# Mutating a nanobody against a SHOCT domain-containing protein

The target was a SHOCT domain-containing protein from Bifidobacterium fermentum, possibly a single domain of it: MKRSVREDVVDALKPHKVNWSNKQTLLNLSESLSSNETVTALEYVRCHKDGGYLSLSNQRILFTGMAISISLSAMRISIPISTITSVDIRGRLLRSLYISTAGQSYEFTSLSESFAQCIVNAVSEHVPQTSSGPIDSADRLLKLKQLLDAGVLTQGEYEAKASVLKSAL

The starting nanobody, numbered sequentially along its chain, was: QVQLQESGGGLVQAGGSLRLSCAASGTDFSLATMGWYRQAPGKEREFVATIDRGGFPSYADSVKGRFTISRDNAKNTVYLQMNSLKPEDTAVYYCAVADAPQGGEAYWGQGTQVTVSS

Predicted structure:
């Protein structure tokens, strides 16, 4: 089967944006998305010297730099919405979007107002995702077992702590 | 190569109107943010208006309600309709473009003189 650009990516490129394709970059973007992820807005922007697509999904903000060569890494930035602490828009002729997380910041330039507003709205409407889940509890149980095996925990300490984590599975 | 050609400046009495035009070439106009800036003698260049690729306008406070920026993508042209002109609007008006696909650099026209007499 031939590789194809995802339909949500195609739809996000529609009509208030000029649709010029770098097909390889759109294929790279499509393949980086999970099966339960949906792109809702997409615009060609710049990150410093690199041009590329800035995408808004239900989970994250993703920058996919224009590919120069398939065998060389292009710039890719993935910013889960849950990690964003602030968003700021500045500039007149060159509108810039500043995104901050704990200890990091990002700048994207040349955004339309409508796209910038989509980003701002998505961040302000974010409901924090729980960091605890079956996979997270399973990882902690494995770590507890490693500590037991190393002699750091007694059997009783291990069993008490493990029972709490097992109830979260 | 980006080129900007302004027109429509001139002499007008206070309370009058002018329409500035700026034709752009050498850039993908449909992706560009277009703008107008002005510079009076002895003063720094100041922001007047911008219009982004989606047609969203922004204005300096001093011109809100009197000036209207617009664009015609079929003609690769941005306009500034200036109404209720005041002597303090006297300046050289510069067209500007920011072109994201071409590196995000700002390019400027040579300017057109607007003179408002009292």
């Amino acid at each position: 089967m031939k590789r194809s650009v995802r339909e949500d990516v195609v739809d996000a490129l529609k009509p208030h944006k000029v649709n010029w394709s770098n097909k390889q970059t759109l294929l790279n973007l499509s393949e980086s998305l999970s099966s339960n992820e949906t792109v809702t807005a997409l615009e060609y922007v710049r990150c410093h010297k690199d041009g590329g697509y800035l995408s808004l999904s239900n989970q994250r903000i993703l920058f996919t730099g224009m590919a120069i060569s398939i065998s060389l890494s292009a710039m890719r930035i993935s910013i889960p919405i849950s990690t964003i602490t602030s968003v700021d828009i500045r500039g007149r002729l060159l509108r810039s979007l500043y995104i901050s997380t704990a200890g990091q910041s990002y700048e994207f330039t040349s955004l339309s107002e409508s796209f910038a507003q989509c980003i701002v709205n998505a961040v302000s409407e974010h409901v924090p995702q729980t960091s605890s889940g079956p996979i997270d509890s399973a990882d902690r149980l494995l770590k507890l077992k490693q500590l037991l095996d190393a002699g750091v925990l007694t059997q009783g300490e291990y069993e008490a702590k493990a029972s709490v984590l097992k109830s979260a599975l | 190569q980006v080129q900007l050609q302004e027109s429509g400046g001139g002499l007008v009495q206070a309370g009058g109107s002018l329409r500035l035009s700026c034709a752009a070439s050498g850039t993908d106009f449909s992706l560009a943010t277009m703008g107008w800036y002005r510079q009076a003698p002895g003063k720094e260049r100041e922001f007047v208006a911008t219009i982004d690729r989606g047609g969203f306008p922004s204005y300096a406070d001093s011109v809100k309600g009197r000036f209207t920026i617009s664009r015609d993508n079929a003609k690769n042209t941005v306009y500034l309709q200036m109404n209720s002109l005041k002597p303090e609007d006297t300046a050289v008006y510069y067209c500007a473009v920011a072109d994201a696909p071409q590196g995000g650099e700002a390019y400027w026209g040579q300017g057109t003189q607007v003179t408002v007499s009292s």

All structures and binding outcomes here were computed, not measured.

## Round 1: T50D

T50D, in the nanobody's CDR2, was predicted to bind far worse. T50 had rested against target residues R92 and L93, whereas the mutant could not be placed reliably. Aspartate might seem a good partner for arginine, but burying its charge beside a leucine may have cost too much. The starting design remained the baseline.

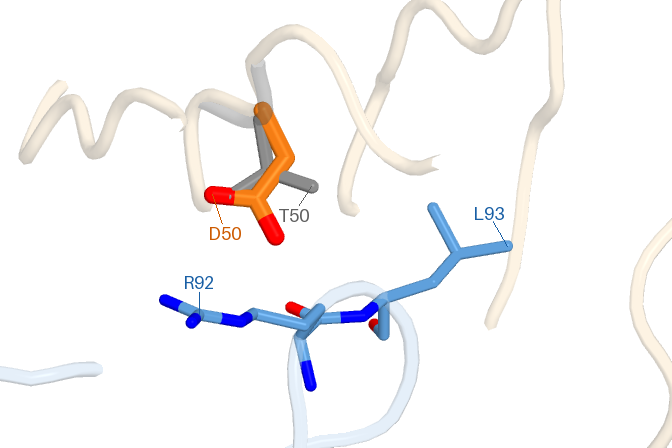
T50D laid onto the earlier design's pose, with the old side chain gray, the new one orange and target residues R92 and L93 blue. Each close-up shows one of several predicted models, with close polar atoms joined by dashes; the text counts only contacts that most of the models share.

## Round 2: G103Q

G103Q, in CDR3, left computed binding about the same. Glycine had only grazed the target's R46, and glutamine did no more despite its length. The mutation was not kept.

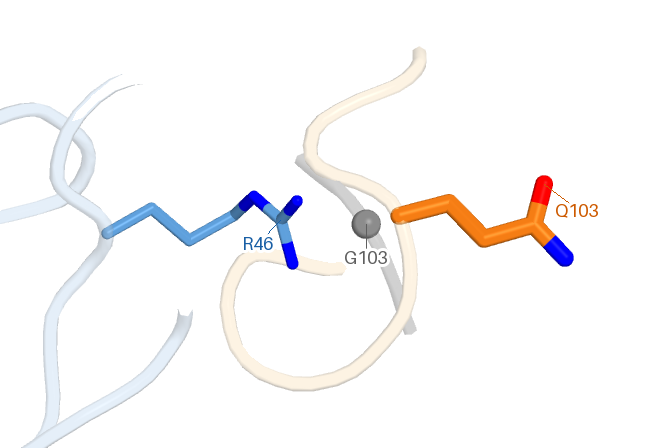
G103Q with target residue R46.

## Round 3: T50I and G103F

Combining T50I in CDR2 with G103F in CDR3 made a far poorer predicted binder. T50 had met the target's R92 and L93 and G103 had skimmed R46, but the double mutant yielded no dependable complex. Either larger, hydrophobic side chain could have crowded the interface, so neither could be blamed alone. Both were dropped.

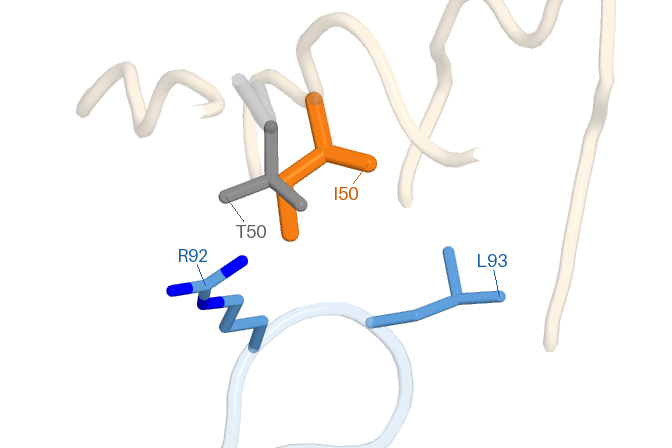
T50I with target residues R92 and L93.

## Round 4: F56L

With F56L, in CDR2, the modelled interaction got much weaker. F56 had lain against the target's E113, and with leucine the nanobody's placement became uncertain. Hydrophobicity alone apparently could not replace the broad, flat ring, and F56 stayed.

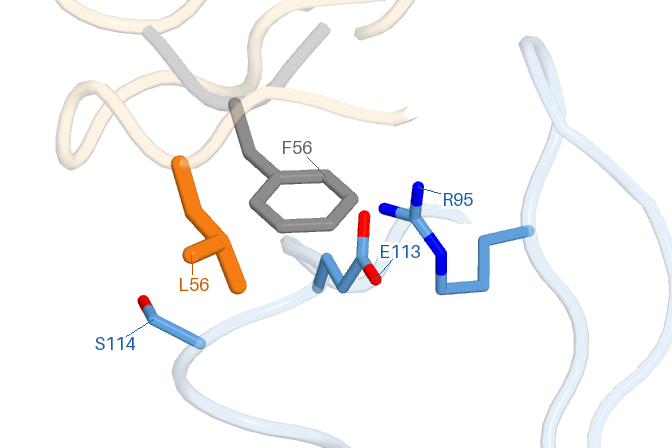
F56L with target residues R95, E113 and S114.

## Round 5: L31I

The CDR1 mutation L31I was predicted to be tolerated, with no clear gain. Leucine had touched the target's V18, while isoleucine touched Y44 instead, plausibly an even trade of hydrophobic contacts. The baseline did not change.

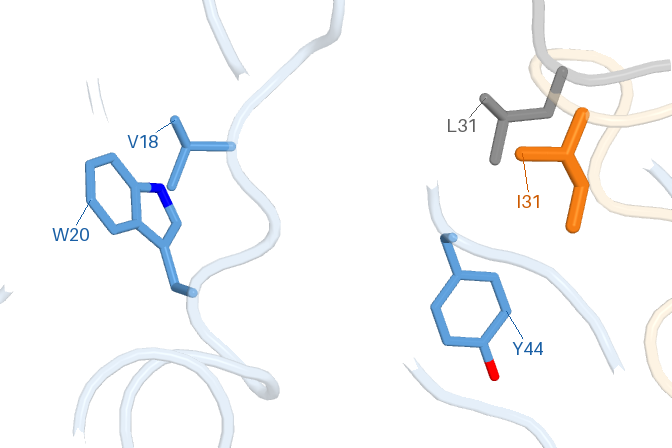
L31I with target residues V18, W20 and Y44.

## Round 6: S58D

S58D, in CDR2, was predicted to bind better. Serine had scarcely reached the target's R92, but aspartate formed a salt bridge with it. The contrast with T50D suggested that location mattered: position 58 could meet the arginine's charge without disturbing the packing around L93. S58D entered the baseline.

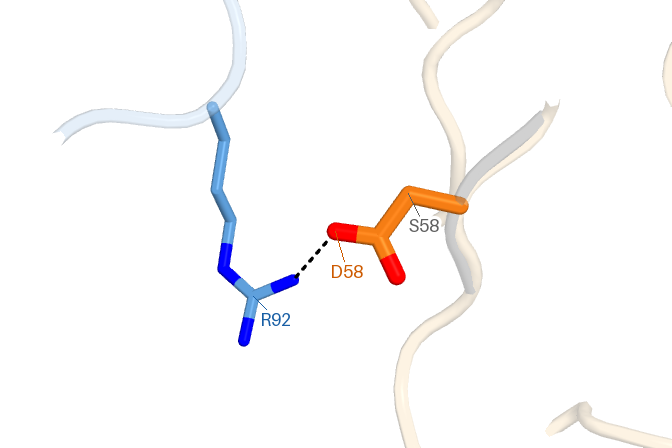
S58D with target residue R92, the old binder laid onto the new pose.

## Round 7: R53N and G103Q

When R53N in CDR2 was paired with G103Q in CDR3, computed binding went down sharply. R53 had leaned on the target's E43 and S112 and hydrogen-bonded to the backbone of Y44 and S110, while G103 had only brushed R46. The mutant had no reliable binding orientation. Since G103Q alone had been neutral earlier, the likelier cause was R53N, with asparagine perhaps too short to span arginine's contacts. Neither was retained.

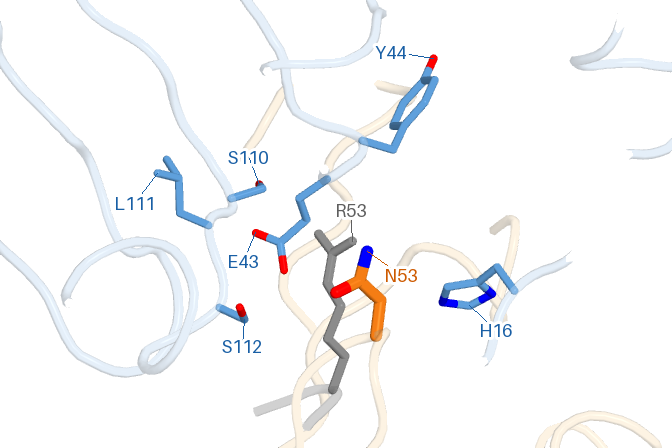
R53N with target residues including E43, Y44, S110 and S112.

## Round 8: P101M and G104N

Two CDR3 mutations, P101M and G104N, together made the modelled interaction stronger. P101 had made only glancing contact with the target's Y44 and R46, and G104 with R46 and L94. Now M101 settled against Y44, while N104 met R46 and T109 and hydrogen-bonded to the backbone of H48. The nanobody's R53 also gained a salt bridge with the target's E43.

Flexible methionine suits aromatic surfaces, and asparagine offers polar groups that glycine lacks, but their contributions could not be separated. Both were carried forward.

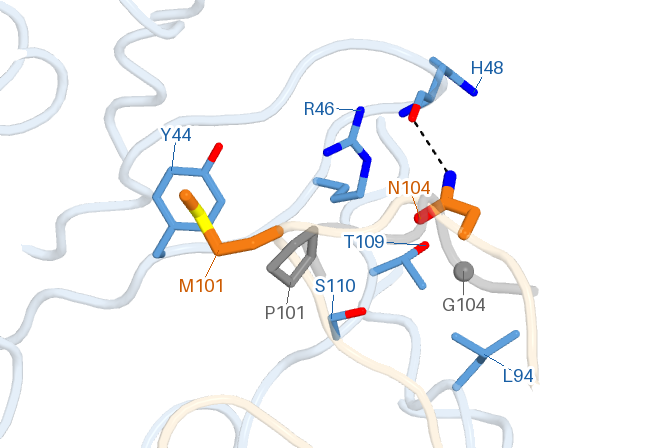
P101M and G104N with target residues including Y44, R46, H48 and T109.

## Round 9: A100P

A100P, in CDR3, was predicted to be advantageous. Alanine had contacted the target's Y44 and V45 and used its own backbone to hydrogen-bond with R46. Proline preserved all of this and added packing against R46 and S110. Its ring probably filled spare room and may also have steadied the loop. It joined the baseline.

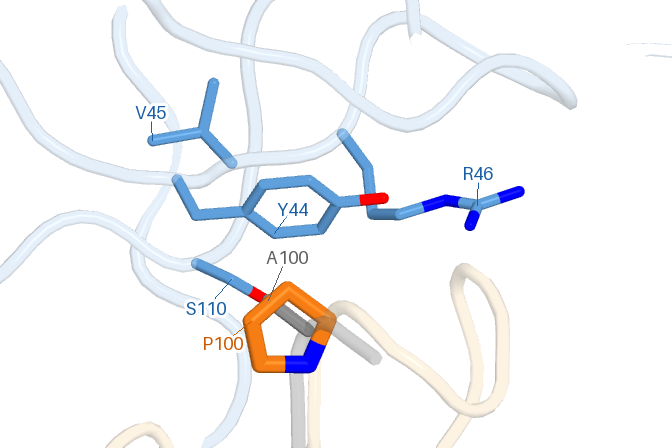
A100P with target residues Y44, V45, R46 and S110.

## Round 10: L31I

Tried again on the current baseline, L31I was predicted to bind about equally well. By now this CDR1 leucine already touched the target's Y44. Isoleucine kept that contact and also reached H16, to no evident benefit, so L31 remained.

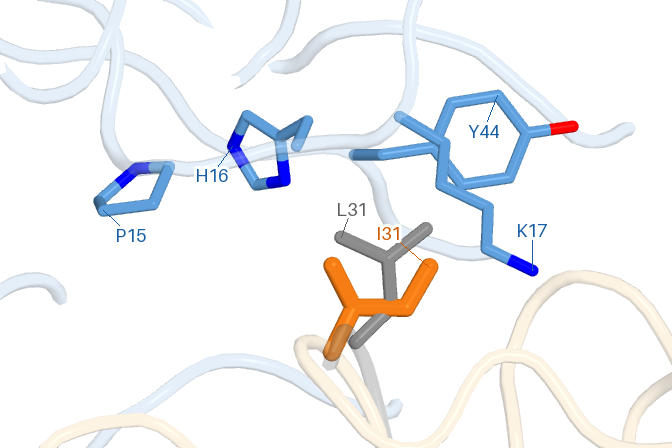
L31I with target residues P15, H16, K17 and Y44.

## Round 11: F56Y

After F56Y, in CDR2, computed binding held steady. Tyrosine sat against the target's E113 as phenylalanine had, consistent with the ring mattering and the hydroxyl adding little. The baseline kept F56.

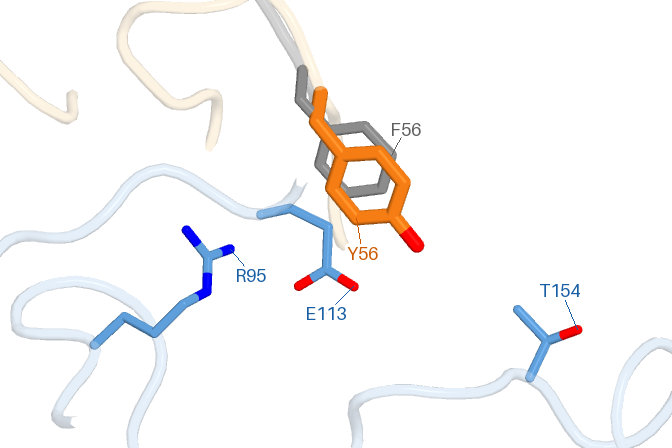
F56Y with target residues R95, E113 and T154.

## Round 12: A106P

A106P, in CDR3, left the modelled interaction essentially unchanged. Alanine had been at the fringe of the target's L93 and L94, and proline made fuller contact with L93. That closer fit brought no clear predicted gain, and the mutation was set aside.

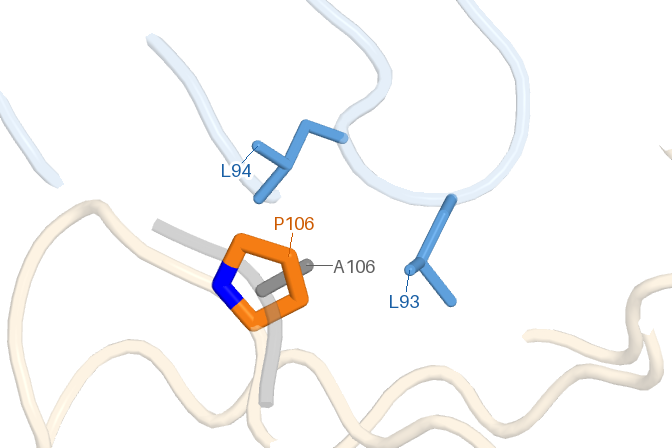
A106P with target residues L93 and L94.

## Round 13: F56R

F56R, in CDR2, gave a poorer predicted binder. Like phenylalanine, arginine lay against the target's E113, but it formed no salt bridge, and the nanobody's N104 lost its contact with the target's R46. Arginine's flat tip may have partly imitated a ring, which would fit a result between those of tyrosine and leucine. It was not adopted.

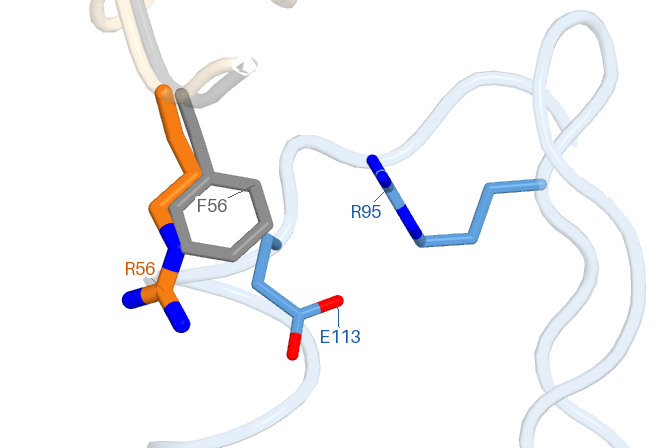
F56R with target residues R95 and E113.

## Round 14: P100W

The CDR3 mutation P100W was predicted to be severely damaging. Tryptophan retained contact with the target's Y44 and R46, including the backbone hydrogen bond, but lost V45 and S110. Elsewhere, the nanobody's R53 lost its salt bridge with E43, and M101 and N104 parted from the target's Y44 and R46, respectively. The bulky indole probably displaced the loop from a site sized for small residues. P100 stayed.

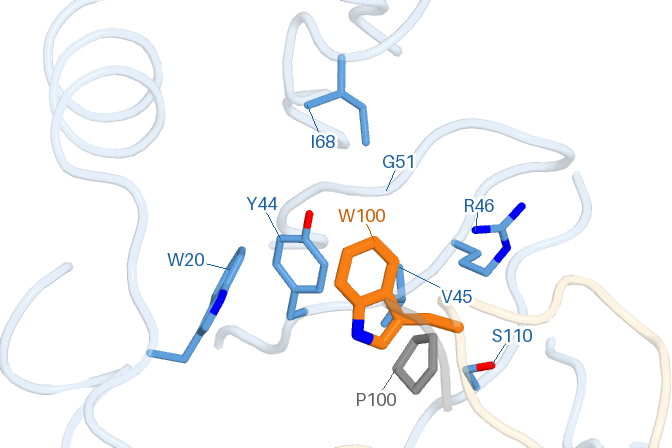
P100W with target residues including Y44, V45, R46 and S110.

## Round 15: D52Q

D52Q, in CDR2, was predicted to bind much worse. Glutamine kept aspartate's contact with the target's S112 and its hydrogen bond to the E113 backbone, but the salt bridge with R95 disappeared. The nanobody's T50, R53 and F56 also lost their respective contacts with R92, S112 and E113. New packing, of Q52 against the target's E113 and M101 against its W20, did not compensate. The short, charged aspartate seemed to hold CDR2 in position, and it was retained.

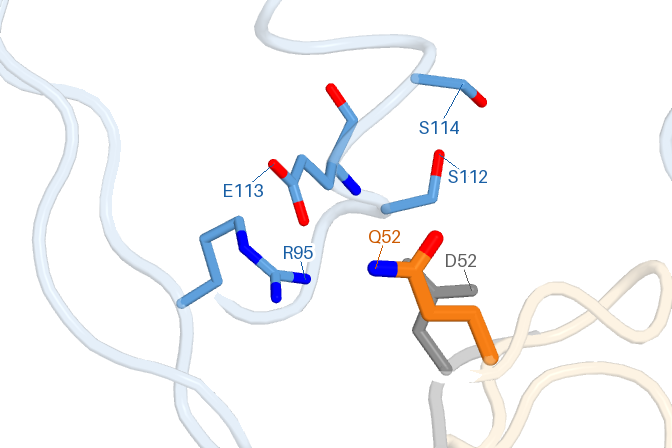
D52Q with target residues R95, S112, E113 and S114.

## The final design: S58D, A100P, P101M and G104N

The best design overall was: QVQLQESGGGLVQAGGSLRLSCAASGTDFSLATMGWYRQAPGKEREFVATIDRGGFPDYADSVKGRFTISRDNAKNTVYLQMNSLKPEDTAVYYCAVADPMQGNEAYWGQGTQVTVSS

It was predicted to bind far better than the starting nanobody, and its interface was modelled with confidence.

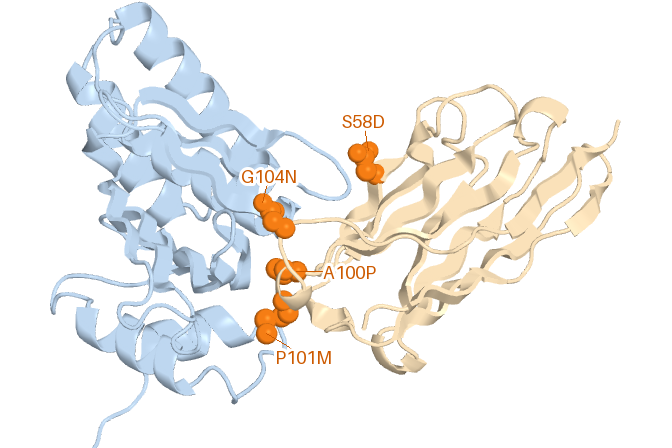
The final complex, with the target pale blue, the nanobody pale orange and the side chains changed by S58D, A100P, P101M and G104N as orange spheres.

## What this target wants from a binder

In CDR2, the predictions favored precisely placed charges: aspartates at 52 and 58 for the target's R95 and R92, and arginine at 53 for its E43 and nearby backbone. Position 56 did best with an aromatic ring against E113. Around the target's R92, L93 and L94, the nanobody presented uncharged, mostly small residues: T33, F47, T50, A96 and A98, of which only T50 was varied.

In CDR3, the predictions favored a compact proline at 100 against the target's Y44 to R46 strand, along with methionine at 101 and asparagine at 104, tested only as a pair. Positions 103 and 106, like 31 in CDR1, tolerated the single mutations tried without benefiting.

The predictions argued against aspartate at 50, glutamine in place of the charged D52, nonaromatic residues at 56 and tryptophan's bulk at 100. They also disfavored the T50I and G103F pair and, by inference, shortening R53.